Student: The target is a DUF7793 domain-containing protein.

Target sequence: MVANNIHTQLNHAEIIHLQHNLYLLKFDDNYEIELEDAIEIDQAFIKITNNQPFCVVVDARNKYSSVSNDARNFFANDPEILPIRKKIALVVNNMPTRMIANFFVKFNRPKTPTKVFNDYSKAIDWLNEE

Starting minibinder: NEAIQAAKAILQLLSSIKGLKEEVKEIMKYVKEFEKEYPKYKKHAKRILKRLREIYEELKKEKPDAAKLARLIEKAGEAFQEAMRALRRDAQQ

This is the structural model for those sequences.
């Protein structure tokens, strides 16, 4: 249960350890993640994971959160996180957010394997695959 | 063996361009659906569609210009971000 998991609260995001090497990332609702926020998030992952390999599900259902261009480029290319971040699943459930997420995943080409889902459990299943 | 690696790089690039053309067409369909279902944001949808068509037309060329594609993709991203900001402002009210 998420309530019993370790939660790490950041300025505009929260990281929740789900199990093993699997983490949940949530952004603040109605907020655009900036470069400084992205740096804080990646440094938090490095600390929480003890620099070990991990997978992350980003749960953006029922939200209009976004990521600035500078923050997106940082997430995609951060040399400290790339060796340990193995998969990203992005869960979105409204048409405008899915439209935007699909564009950026396809054309910003993150180096970490990334997929967009509209179903949280399917996202978790994919993250648990080899 | 440099010739073999160059040939592999060229084949990967060509496959990527073909995939991108299909992805642009799919995204354009979503934006047209967005325009229909969200008439308040018609101007945002039309601006996005204009930028996507520019990407598609460049990808159709025999020798697409990578620097131009990068600029066109950036402009399309800006149009998507403007739409998200408008949606976010309205949701806060």
């Amino acid at each position: 249960m998420v309530a019993n998991n370790i939660h790490t609260q950041l300025n505009h995001a929260e990281i929740i350890h789900l199990q093993h090497n699997l983490y949940l990332l949530k952004f603040d609702d109605n907020y655009e993640i900036e470069l400084e926020d992205a740096i804080e998030i990646d440094q938090a992952f490095i600390k929480i994971t003890n620099n070990q390999p991990f997978c992350v599900v980003v749960d953006a259902r029922n939200k209009y959160s976004s990521v600035s261009n500078d923050a997106r480029n940082f997430f995609a290319n951060d040399p400290e996180i790339l060796p340990i971040r193995k998969k990203i699943a992005l869960v979105v459930n409204n048409m405008p957010t899915r439209m935007i997420a699909n564009f950026f995943v396809k054309f910003n080409r993150p180096k970490t394997p990334t997929k967009v889902f509209n179903d949280y459990s399917k996202a978790i299943d994919w993250l648990n695959e080899e | 063996n440099e010739a073999i690696q160059a040939a592999k790089a060229i084949l990967q690039l060509l496959s990527s361009i073909k995939g991108l053309k299909e992805e642009v067409k799919e995204i354009m369909k979503y934006v047209k659906e967005f325009e229909k279902e969200y008439p308040k944001y018609k101007k945002h949808a039309k601006r996005i569609l204009k930028r996507l068509r520019e990407i598609y037309e460049e990808l159709k060329k025999e020798k697409p210009d990578a620097a131009k594609l990068a600029r066109l993709i950036e402009k399309a991203g800006e149009a998507f971000q403007e739409a998200m900001r408008a949606l976010r402002r309205d949701a806060q009210q």

Tutor: Every structure and outcome here is a prediction, with no measured affinity behind it.

Student: What does A9N+Q92N do for the binder?

Tutor: It comes out ahead in the prediction and becomes the template, the design that further edits build on. In helix 3, Q92 hydrogen-bonds to the backbone of target N30, and the shorter N92 still packs against and hydrogen-bonds to that residue. Position 9 in helix 1 has no lasting target contact either way, and binder E23 loses its salt bridge to target K106. These contacts don't explain the gain.

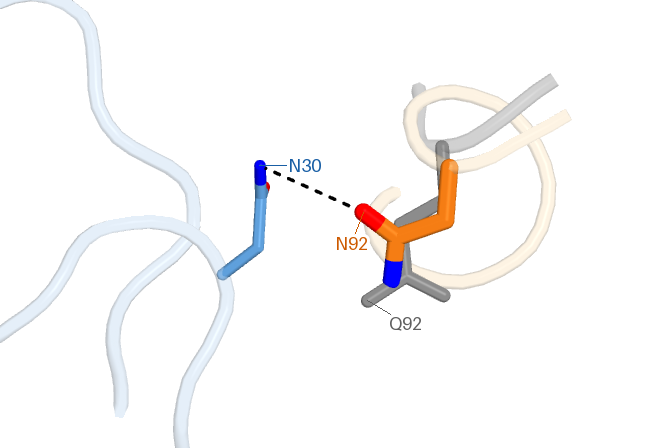
Q92N beside target N30, with the old side chain gray, the new one orange and the target residue blue. These views use one predicted model apiece and draw its polar contacts as dashes; the text goes by what most predictions agree on, which may be fewer bonds.

Student: What about A83N?

Tutor: The prediction puts it far ahead, so it joins the template. A83 in helix 3 has no steady contact, and N83 only grazes target M99. Binder E37 and Y38 take over from E33 against target M95, so the larger, polar side chain may act indirectly by shifting how the helices sit.

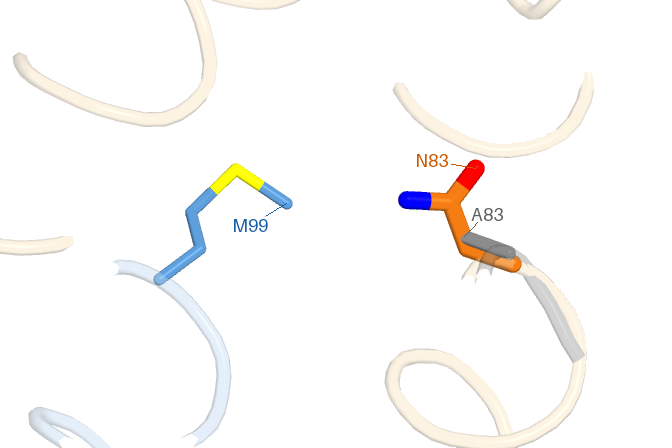
A83N with target M99.

Student: And F34L+F80Y+L87F?

Tutor: This variant falls far behind, with no reliable bound arrangement. In the template, F34 in helix 1 covers target M95, P96 and M99. From helix 3, F80 meets target M99, I100 and F103, and L87 meets target Y64 and P96. Reshaping this nonpolar surface and adding a hydroxyl may spoil the fit, but no single edit can be blamed.

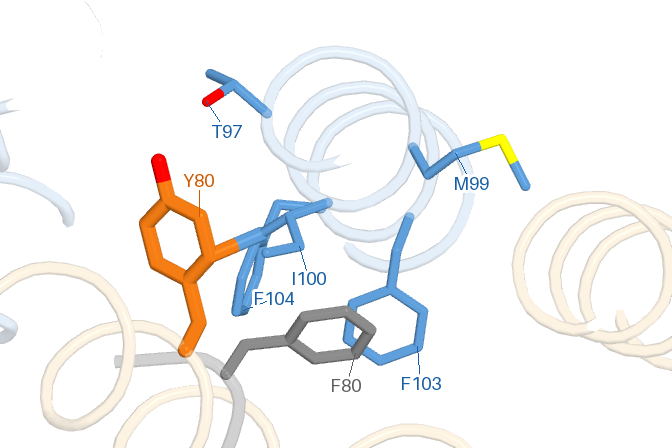
F80Y among target T97, M99, I100, F103 and F104.

Student: How does L20S+V31S+F80I fare?

Tutor: It lands far behind and cannot be placed confidently on the target. L20 and V31 in helix 1 normally rest on target F107 and M99, respectively. Small, polar serines probably cover those greasy side chains poorly, and the branched isoleucine at 80 changes the packing too.

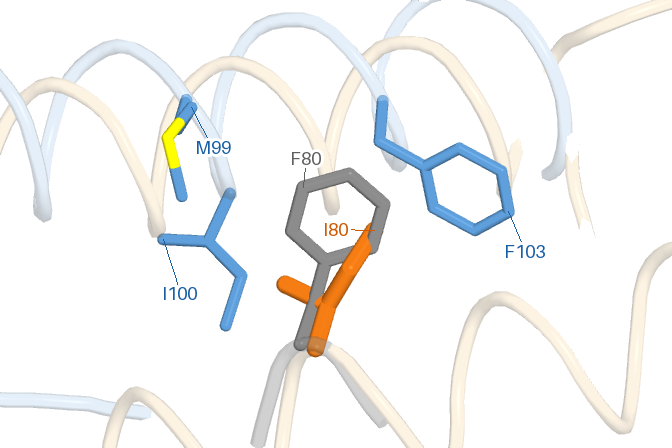
F80I, overlaid on the earlier design's pose, with target M99, I100 and F103.

Student: What happens with E37M+L52F+I73F+R88I?

Tutor: It comes out far behind in the prediction, its docking uncertain. R88 in helix 3 forms a salt bridge with target E32 and hydrogen bonds with target S66 and the Y64 backbone, which isoleucine's side chain cannot do. The other edits alter residues lying against target M95, F103 and F107, so they may share the blame.

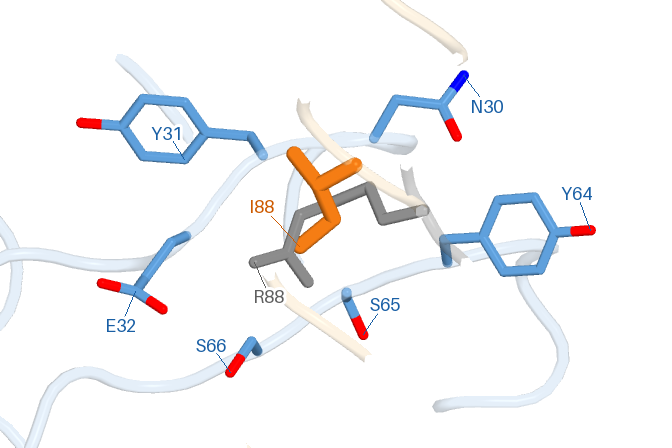
R88I with target N30, Y31, E32, Y64, S65 and S66.

Student: And E2L+E23D+F80L+Q81N?

Tutor: This one moves ahead and is the new template. D23 in helix 1 forms salt bridges with target K106 and R109, where the template's E23 reaches only K106. N81 keeps the hydrogen bond to the target's V67 backbone and adds one to R72. L80 stays on target M99 and F103 but leaves I100, while position 2 makes no steady contact. The added polar links may explain the gain, though the edits come as a group.

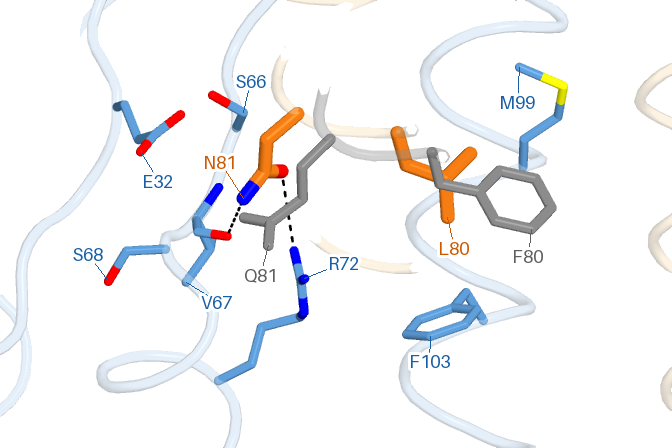
Q81N and F80L with target E32, S66, V67, S68, R72, M99 and F103.

Student: What of V24F+Y38P+A76N+L80F?

Tutor: It ends up far behind, without a dependable pose. In the template, V24 touches target F107, the loop residue Y38 touches target P96, and A76 and L80 both meet target F103. Larger side chains could crowd those phenylalanines, and proline could distort the binder's loop.

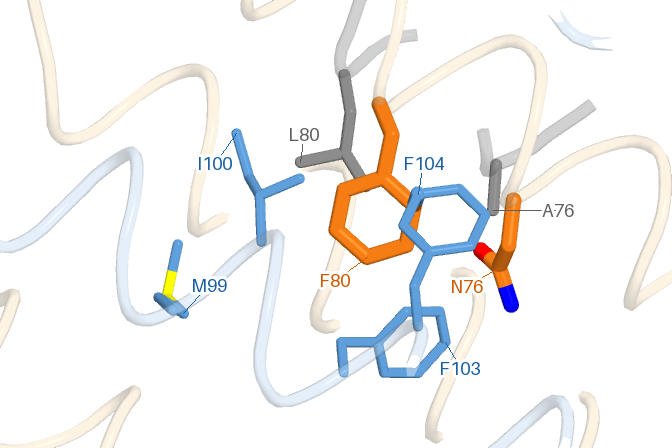
L80F and A76N with target M99, I100, F103 and F104.

Student: How about I10A+I17P+E74D?

Tutor: It comes out about level, so the template stays. Positions 10 and 17 in helix 1 lack steady target contacts before and after. D74 in helix 3 keeps E74's packing and backbone hydrogen bond with target N69, which apparently don't need the longer side chain.

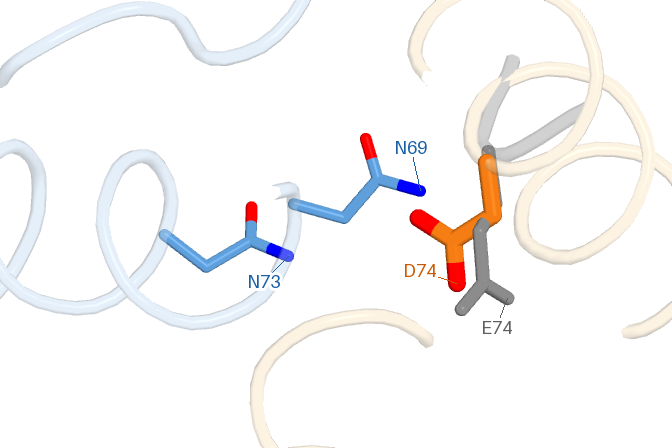
E74D with target N69 and N73.

Student: And L80F+N81S?

Tutor: The pair comes out behind. F80 regains target I100, but S81 loses the hydrogen bonds to the target's V67 backbone and R72, and binder D23 loses its salt bridge to target R109. Since phenylalanine at 80 serves in earlier templates, the likelier problem is that serine is too short to replace the amide.

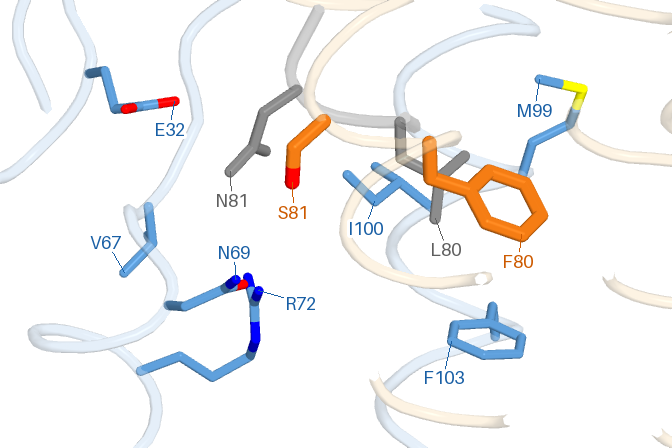
N81S and L80F with target E32, V67, N69, R72, M99, I100 and F103.

Student: What does N1S+I27L+Y30L do?

Tutor: It pulls ahead in the prediction, and all three edits enter the template. In helix 1, L27 stays on target F103 and F107 but gives up K106. L30 meets target M95, R98 and N102, as the tyrosine does, and position 1 has no steady contact. With no new contacts to account for the gain, leucine's preference for helices is one possible reason.

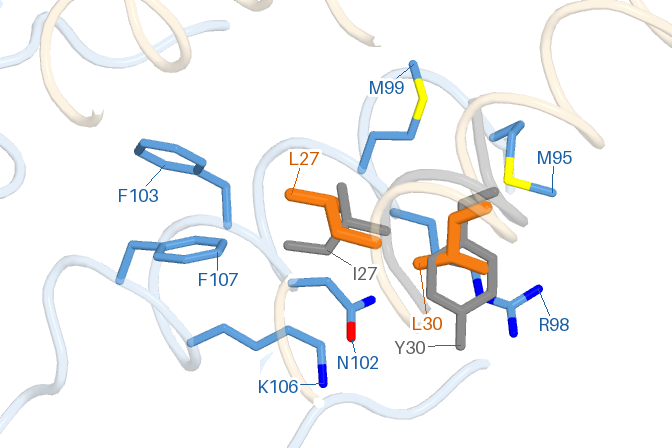
Y30L and I27L with target M95, R98, M99, N102, F103, K106 and F107.

Student: What about L20A+L30I+A91L?

Tutor: That variant drops far behind. A20 only brushes target R109, where L20 packs against it. I30 keeps target N102 but trades M95 and R98 for M99, and L91, near the end of helix 3, loses alanine's contact with target Y64. Binder N81 also loses its bond to the target's V67 backbone, suggesting a wider shift.

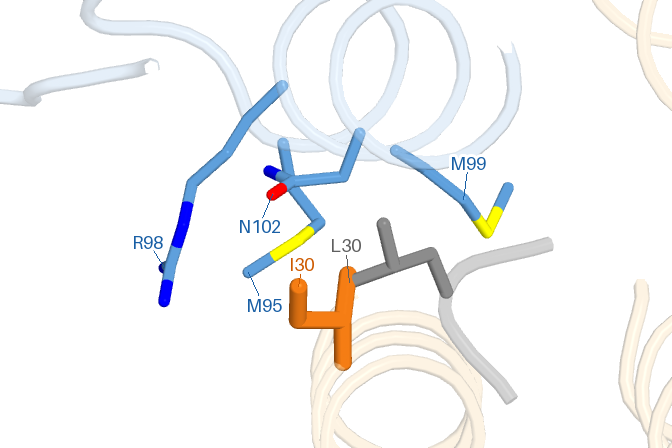
L30I with target M95, R98, M99 and N102.

Student: And F34Y+A91L?

Tutor: The prediction has it roughly even, leaving the template unchanged. Y34 covers target M95, P96 and M99 like F34, so either ring seems to suit that patch. L91 keeps target Y64 here, which suggests A91L alone doesn't explain the previous loss.

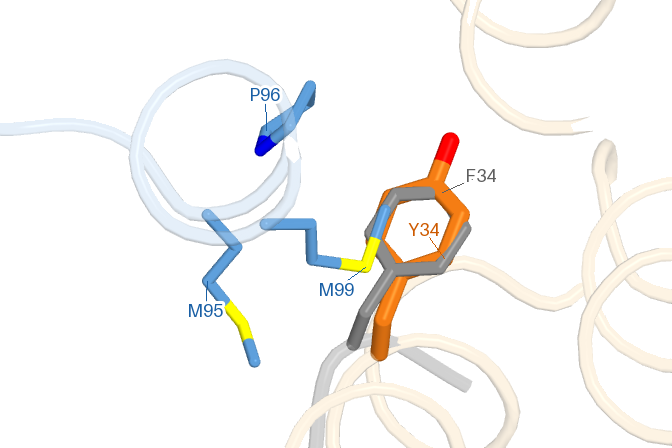
F34Y with target M95, P96 and M99.

Student: How does A76N fare?

Tutor: It comes out far behind, with no trustworthy placement on the target. A76 in helix 3 sets its methyl group against target F103, where a larger, polar amide probably lacks both room and hydrogen-bond partners. This edit could be enough to explain the earlier variant containing it.

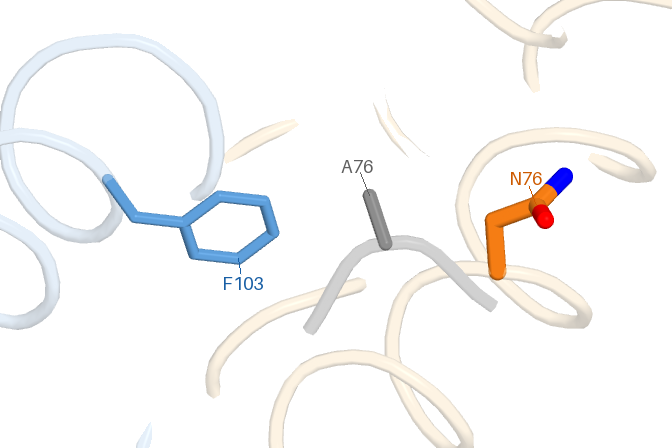
A76N, overlaid on the earlier design's pose, with target F103.

Student: And A76W?

Tutor: Far behind as well. Tryptophan keeps target F103 and reaches F107 too, so added contact is no guarantee of a better prediction. With both a polar and a bulky aromatic replacement losing, small size seems to be what matters at 76.

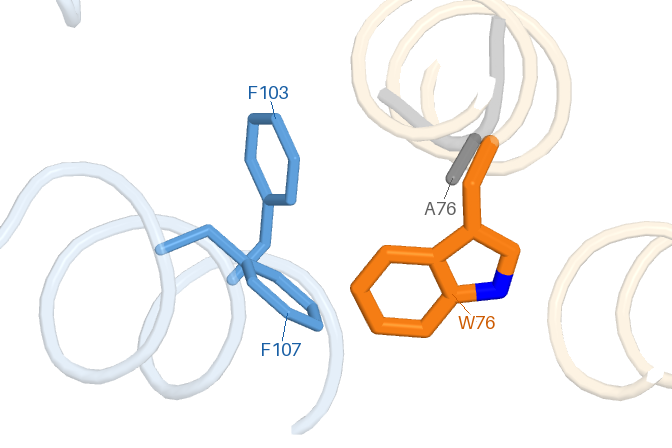
A76W with target F103 and F107.

Student: What happens with E33R+E37R+E78R?

Tutor: These charge reversals put the variant far behind. In helix 1, R33 loses glutamate's packing on target M95 and sits near the positive target R98, which probably repels it. R37 packs against target M95, while position 78 in helix 3 still only skims target N69. Binder E26 also loses a salt bridge to target K106, and binder L30 leaves target M95 and N102.

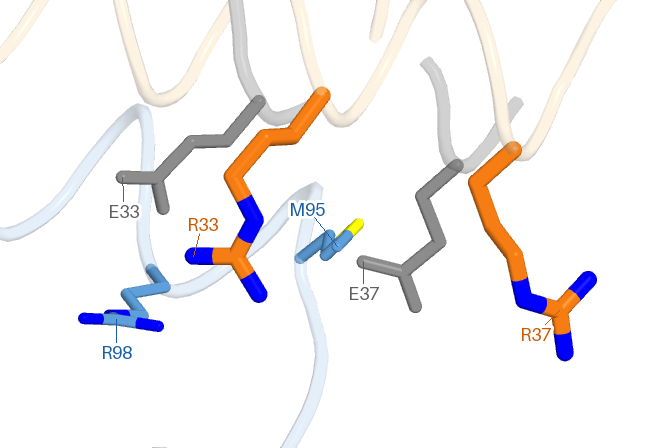
E33R and E37R with target M95 and R98.

Student: What about F34A+E78W+R88Y?

Tutor: It trails far behind, and no convincing complex emerges. Alanine removes the ring covering target M95, P96 and M99. Tyrosine is unlikely to reproduce R88's hydrogen bonds to target S66 and the Y64 backbone, and W78 adds bulk at a position near target N69. Their separate effects are unknown.

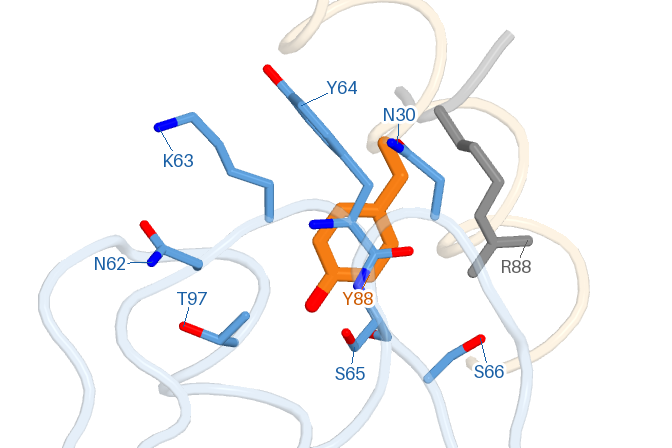
R88Y, overlaid on the earlier design's pose, with target N30, N62, K63, Y64, S65, S66 and T97.

Student: Which design is best overall?

Tutor: The template carrying N1S+E2L+A9N+E23D+I27L+Y30L+F80L+Q81N+A83N+Q92N. It comes out far ahead of the start in the prediction, with a confidently modelled interface.

Its sequence: SLAIQAAKNILQLLSSIKGLKEDVKELMKLVKEFEKEYPKYKKHAKRILKRLREIYEELKKEKPDAAKLARLIEKAGEALNENMRALRRDANQ

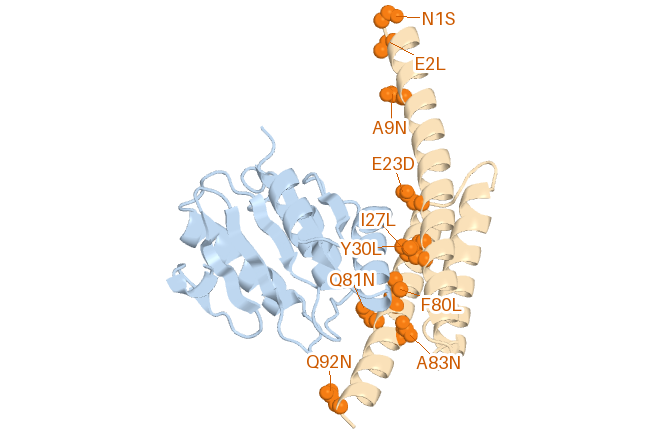
The final complex, with the target pale blue, the binder pale orange and side chains that differ from the start as orange spheres.

Student: So what does this target want from a binder?

Tutor: The predictions favor nonpolar cover for the target's helical stretch of M95, P96, M99, I100, F103 and F107. Binder helix 1 supplies V24, leucines at 27 and 30, V31 and an aromatic ring at 34. Helix 3 adds I73, a small alanine at 76, L80, M84 and L87.

Around that patch, they favor polar partners: an acid at binder position 23 for target K106 and R109, an amide at 81 for the target's V67 backbone and R72, R85 for target E32, and R88 for target S66 and the Y64 backbone. Asparagine at 83 is strongly favored despite little direct contact.

The clearest thing to avoid is enlarging position 76. From combined edits, and so less certainly, the predictions also disfavor shrinking the nonpolar residues at 20, 31 and 34, serine at 81, replacing R88, and positive charge beside target R98.